# Tuning a minibinder against a methyltransferase DNA-binding domain

The starting design was a 94-residue minibinder that rested on its target mainly through helix 1, with help from helix 2 and the loop after it. The target was a bacterial methylated-DNA-[protein]-cysteine S-methyltransferase DNA binding domain-containing protein. All structures and outcomes here were computed, not measured.

Target sequence: MGSTNFFDKVYEIVKKIPKGKVMTYGQIAEILGTQDARRVGWALHGNTDPKIPCHRVVNKEGSVAKNYAFEGWEEQKRKLLAEGVKFKNEKCVDLEKCRW

Starting binder: SEEEEILREDLELLYKGLKERLRRILEEGKISSEELIRKVKEAYDEIRDEVLNPPEFGPPLSDEIRNLALRLKRELKQKIIDYIREWEREHGRQ

Predicted starting complex, target first:
Amino acid sequence: MGSTNFFDKVYEIVKKIPKGKVMTYGQIAEILGTQDARRVGWALHGNTDPKIPCHRVVNKEGSVAKNYAFEGWEEQKRKLLAEGVKFKNEKCVDLEKCRW
Amino acid sequence: SEEEEILREDLELLYKGLKERLRRILEEGKISSEELIRKVKEAYDEIRDEVLNPPEFGPPLSDEIRNLALRLKRELKQKIIDYIREWEREHGRQ
């Protein structure tokens, strides 16, 4: 039985984010007891499980990631729009409506 | 230090995850090794900016930890590029 590392803990939270909702890197970091949201970003970048909805994580302003999944912010936005997530401007999710 | 140990462990986990993701991309055969290396270099530039601009993603790193993180991320970039090239040598020979 292996130990659960920080990355695995991130994935356990992210997999629970419902379709149509998002969380911020900071929200996940706070749940995990750290102020270092960079570690959350690294965990998502290193994710190998396609069932983990990493696209549902945005920054504190709601902005999609420039280099999402080696594809770019447009691909992250496309996935979010397909799930019904609302945007308040070109790159930023409407967190008032969509933050989980 | 504990901070250094955490950083090294995180980046090793990141490397393992990136290697597996890249292996799958390479096996699908929809992108050339050269194009994938280009995308890795572009992503590395953004990841480096994240380390250098900590307020966006957390409290500022000390100079010591920031310099270590930059060195380890440069090493990560090279390890990933080397992996892609090794994959091509092993599977791309015709």

Below, target residues are labelled as such; all others are the binder's. L7, D10, L11 and L14 surrounded target W42, and D10 formed a salt bridge with target R39. L18 and L22 met target F70, E46 reached target K66 and N67, and the loop lay against target R38.

Each variant was made from the template, the best design up to that point.

## L14Y and A43E

L14 sat against target F7, W42 and H45, while A43 grazed target N67 and F70. Compared with the template, the binder carrying L14Y and A43E showed a loss of predicted affinity.

Y14 kept the same neighbours, and E43 hydrogen-bonded to target H45. Tyrosine may have been too bulky, though neither mutation was tested alone.

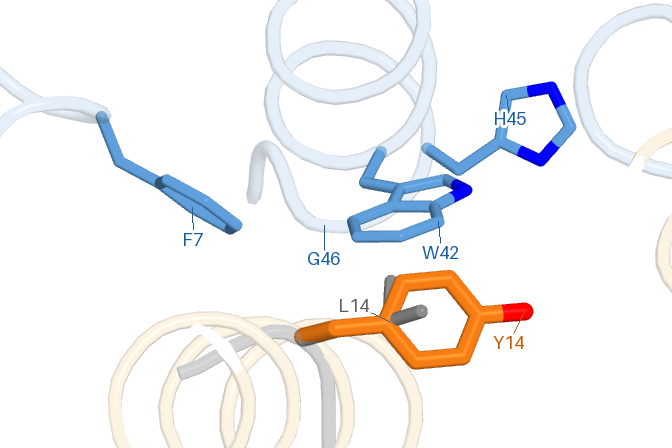
L14Y beside target F7, W42 and H45, with the old side chain gray, the new one orange and target residues blue. Throughout, dashed lines are the polar contacts of just the one model drawn; only those that persist from model to model count as bonds in the text.

## L13P, G17Y and E50W

L13 touched target N5 and F7, G17 skimmed target G46 and T48, and E50 brushed target R38. Against the template, this variant lost heavily on predicted affinity.

It could not be placed reliably on the target. Proline may have disrupted helix 1, and the large rings may not have fitted.

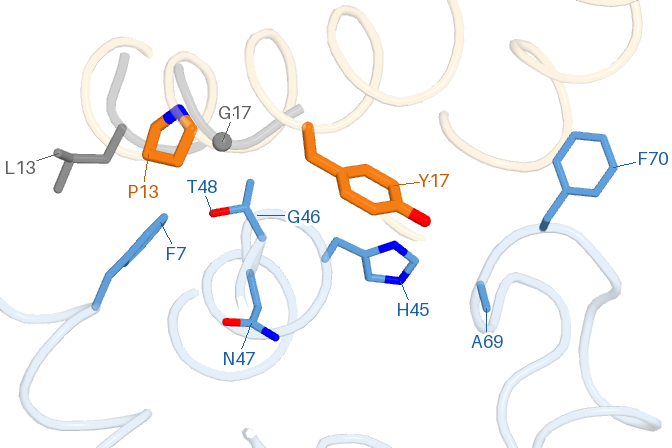
G17Y and L13P near target F7, G46 and T48.

## L11I, L14W and V40Y

L11 and L14 both leaned on target W42, and V40 just reached target F70. The variant lost much of its modelled affinity.

W14 hydrogen-bonded to target H45, but I11 and Y40 found no steady partner. Positions 11 and 14 both let go of target W42, a likely cost.

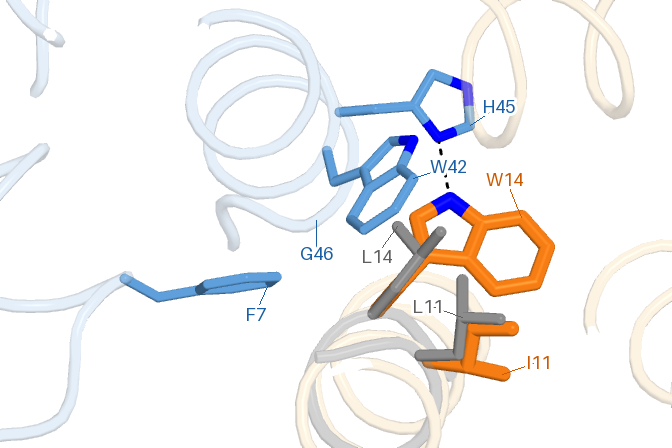
L14W and L11I with target F7, W42 and H45.

## D10L and L14F

D10 paired with target R39 and, like L14, contacted target F7 and W42. Relative to the template, the double mutant showed a large drop in predicted affinity.

No dependable binding arrangement emerged. Leucine cannot form a salt bridge, and phenylalanine may have added crowding.

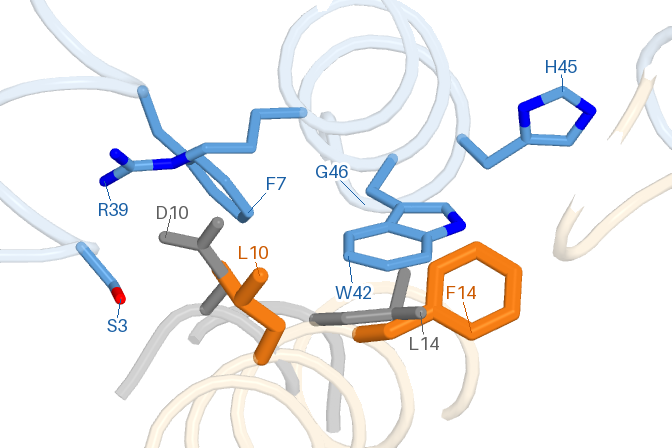
D10L and L14F near target F7, R39 and W42.

## A43Q and E46K

A43 lay at the edge of target F70, while E46 touched target K66 and hydrogen-bonded to the backbone of target N67. This variant tied with the template on computed affinity.

Q43 hydrogen-bonded to target H45 and rested on target F70, whereas K46 largely disengaged. The effects may have cancelled.

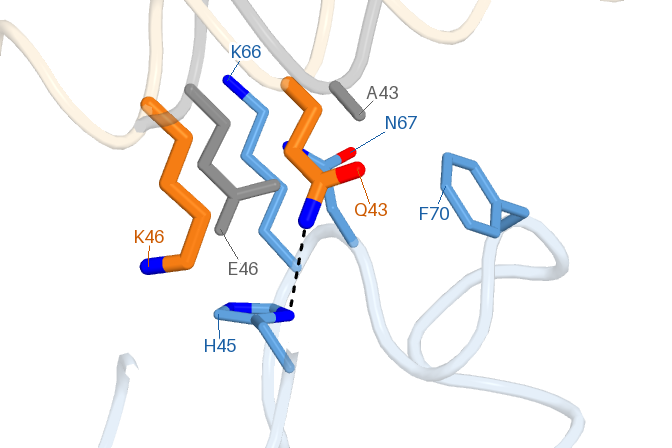
A43Q and E46K with target H45, K66, N67 and F70.

## R21K and A43E

R21 hydrogen-bonded to the backbone of target H45 and touched target N47, T48 and F70; A43 made little contact. The variant kept its predicted affinity.

K21 bonded to the backbones of target H45 and N47, and E43 again engaged target H45. Tolerance of A43E here cast suspicion on L14Y in the first variant.

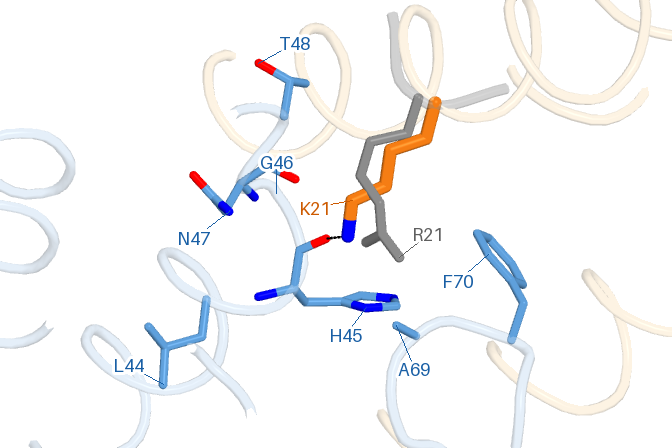
R21K beside target H45, N47 and T48.

## I6L and D10L

I6 only brushed target R39, the salt-bridge partner of D10. Compared with the template, the binder with both leucines showed a steep loss of expected affinity.

The binder shifted. Both leucines settled against target F7 and W42, E2 paired with target R39, and L11 left target W42. Aspartate may have held the helix in register.

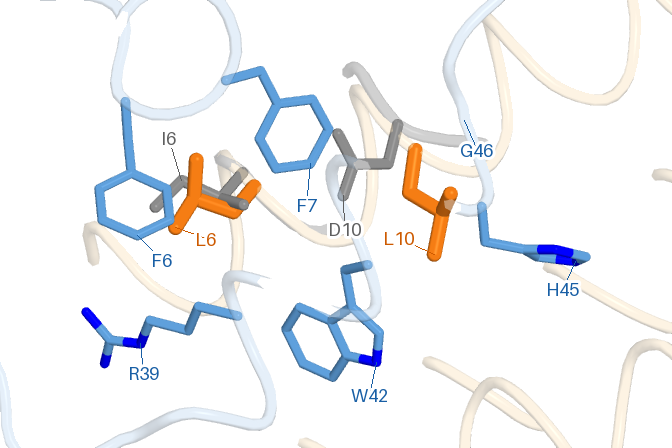
D10L and I6L near target F7, R39 and W42, with the old binder laid onto the new pose.

## R24M, A43Y and P59E

R24 hydrogen-bonded to the backbone of target T48, A43 grazed target F70, and the backbone of P59 bonded to target R38. The variant drew level with the template on predicted affinity.

Both hydrogen bonds disappeared, but Y43 spread across target H45, N67 and F70, perhaps compensating.

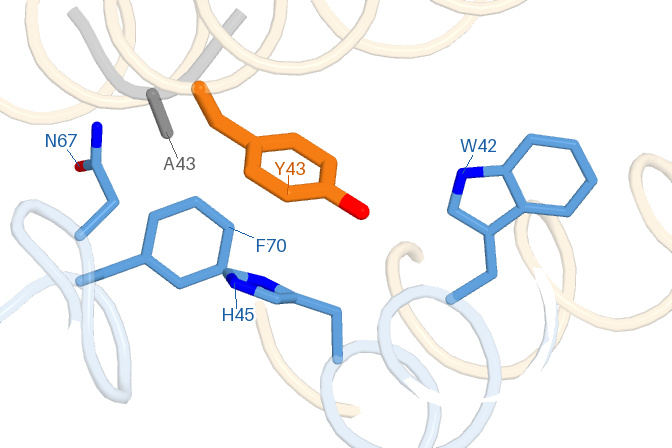
A43Y among target H45, N67 and F70.

## L14Q and K39R

L14 contacted target F7, W42 and H45, while K39 scarcely reached target F70. The variant held on to its modelled affinity.

Q14 stayed against target W42 and H45, and the new arginine hydrogen-bonded to the backbone of target F70. Shape may matter more than hydrophobicity at position 14.

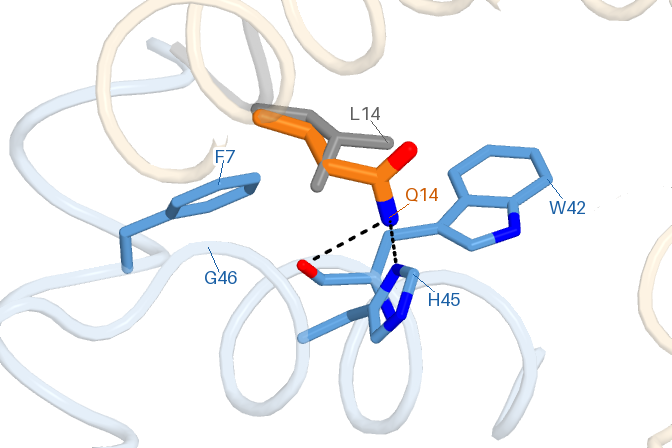
L14Q beside target F7, W42 and H45.

## I6L, R21V and I47V

I6 skimmed target R39, R21 bonded to the backbone of target H45, and I47 had no steady partner. Next to the template, this binder showed essentially no change in predicted affinity.

V21 touched only target T48, and the other two stayed peripheral. The long arginine appeared dispensable.

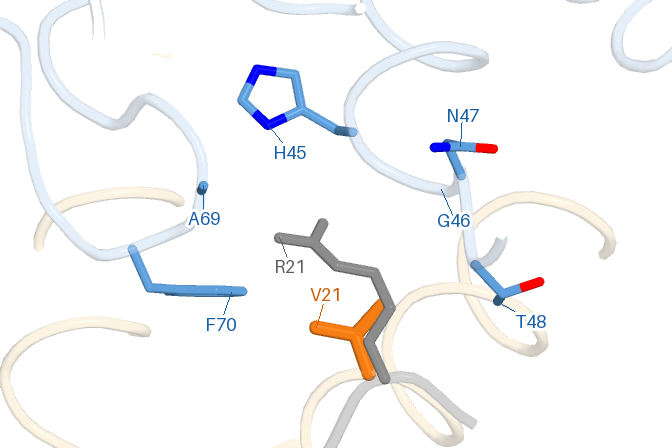
R21V near target H45, T48 and F70.

## D10L and R24H

D10 held target R39, and R24 held the backbone of target T48. The variant fell far behind the template on computed affinity.

Its placement on the target was uncertain. Every variant containing D10L had now fared badly, implicating the aspartate, although it was never changed alone.

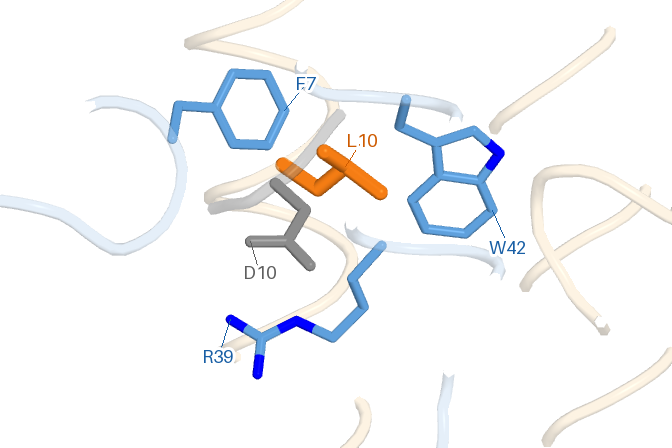
D10L near target F7, R39 and W42, with the variant laid onto the earlier design's pose.

## E46D, R48F and P54H

E46 lay against target K66 and N67, R48 had no lasting target contact, and P54 brushed target R38. The variant gained predicted affinity and became the template, carrying all three mutations forward.

D46 formed a salt bridge with target K66, F48 settled onto target W42, and H54 only grazed target N59. Charge pairing and extra burial of the tryptophan could each have helped.

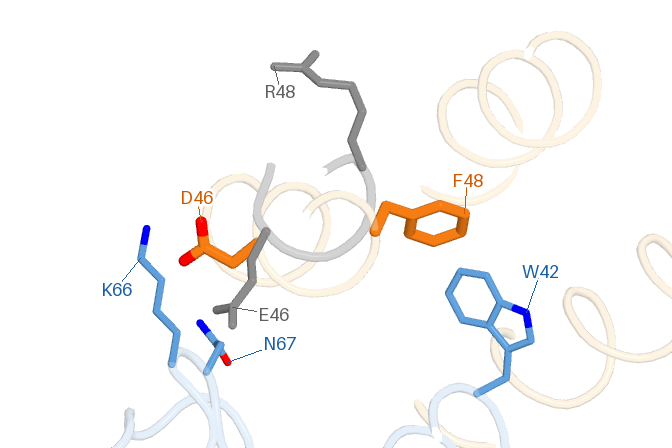
E46D and R48F with target W42, K66 and N67.

## R21N and L22T

R21 now hydrogen-bonded to the backbones of target H45 and N47, and both it and L22 touched target F70. Compared with the new template, the binder carrying R21N and L22T showed a gain in predicted affinity, and both mutations joined the template.

N21 kept the bond to target N47 and rested on target T48. T22 drew back from target F70 as V40 came into contact with it. Smaller side chains may have let helix 2 sit closer.

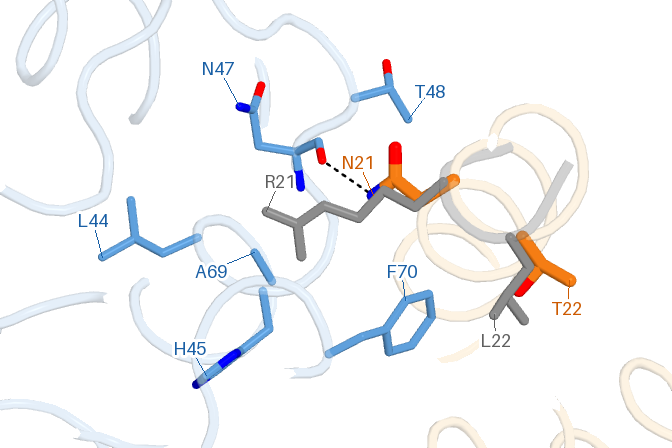
R21N and L22T near target N47, T48 and F70.

## A43I and V51I

A43 now rested on target F70, and V51 touched target R38 and W42. The variant matched the template on modelled affinity.

I43 added target N67 and I51 added target G41, but V40 left target F70 and D46 lost packing against target K66. The extra bulk seemed only to trade contacts.

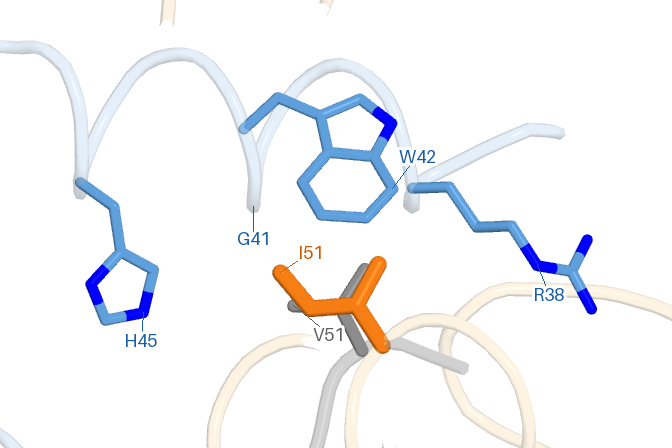
V51I beside target R38, G41 and W42.

## L14I and E56Y

L14 touched target W42 and H45, while E56 hydrogen-bonded to the backbone of target K60, close to the like charge of target E61. The variant lost predicted affinity.

I14 no longer reached target H45, and Y56 lacked the hydrogen bond. Either loss may have outweighed any relief from charge repulsion.

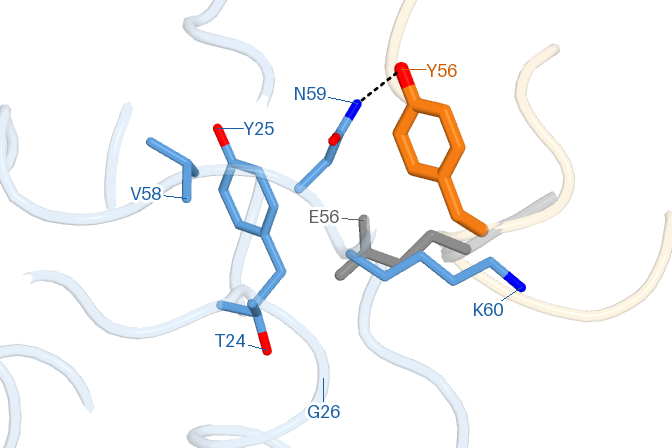
E56Y near target Y25, N59 and K60.

## L11A and R24Q

L11 leaned on target W42, and R24 bonded to the backbone of target T48. Relative to the template, this binder showed a large loss of expected affinity.

A11 made no steady contact, and Q24 hardly reached target T48. Shortening both probably loosened helix 1 at two separate points.

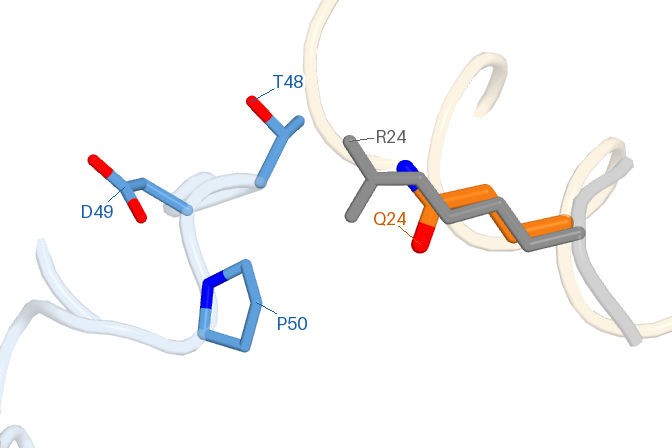
R24Q beside target T48, D49 and P50.

## L13S, A43I and L52G

L13 covered target N5 and F7, A43 met target F70, and L52 touched target W42. Against the template, the variant lost by a wide margin on predicted affinity.

S13 kept only target F7, I43 moved to target N67, and G52 left target W42 while its backbone bonded to target R38. Since A43I had been tolerated before, the missing leucines were the likelier cause.

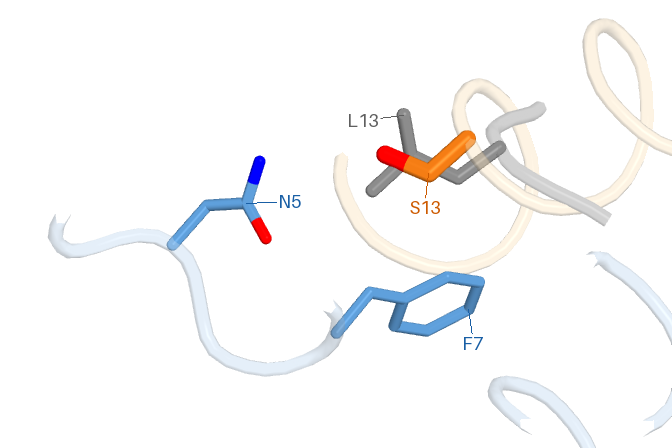
L13S with target N5 and F7.

## L18F, K39L and L52E

L18 and K39 both touched target F70, with K39 also bonding to its backbone and forming a salt bridge with target E61's fellow acidic loop residue, target E71. L52 lay on target W42. The variant gave up much of its computed affinity.

F18 stayed on target F70, but L39 lost both polar links and E52 left target W42. Those losses plausibly contributed, in unknown shares.

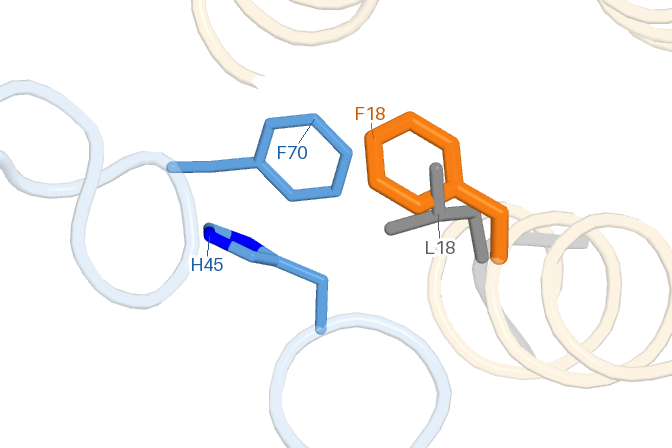
L18F beside target H45 and F70.

## The final design

The best design combined E46D, R48F, P54H, R21N and L22T. It ranked far above the start in predicted affinity, and its interface was modelled with confidence.

Final binder: SEEEEILREDLELLYKGLKENTRRILEEGKISSEELIRKVKEAYDDIFDEVLNHPEFGPPLSDEIRNLALRLKRELKQKIIDYIREWEREHGRQ

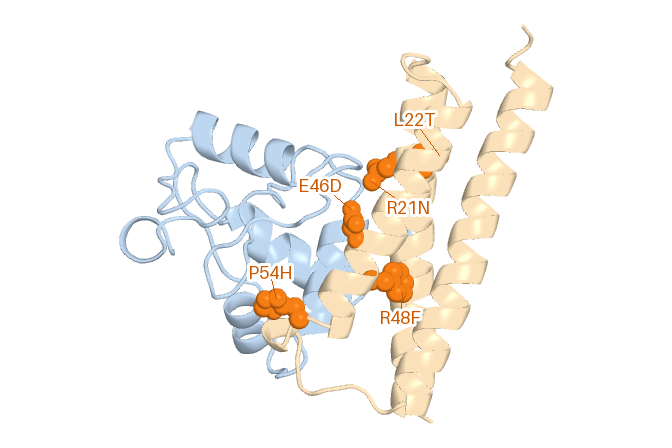
The final complex, with the target pale blue, the binder pale orange and side chains that differ from the start as orange spheres.

## What this target wants from a binder

The predictions favor a hydrophobic collar around target W42, built from L11 and L14 on helix 1 and I47, F48, V51 and L52 on helix 2. L13 covers target F7, while L18, I25, V40 and A43 form a second patch around target F70.

They also favor complementary charges around these patches: D10 for target R39, D46 for target K66, and K39 for target E71. N21, R24 and E56 hydrogen-bond to the target's backbone, and the loop backbone from F57 to P59 holds target R38. Positions 21 and 43 accepted varied side chains.

Because mutations always came in groups, the cautions are inferences. The predictions argue against leucine at 10, aromatic or beta-branched side chains at 14, proline within helix 1, and giving up the leucines at 11, 13 and 52.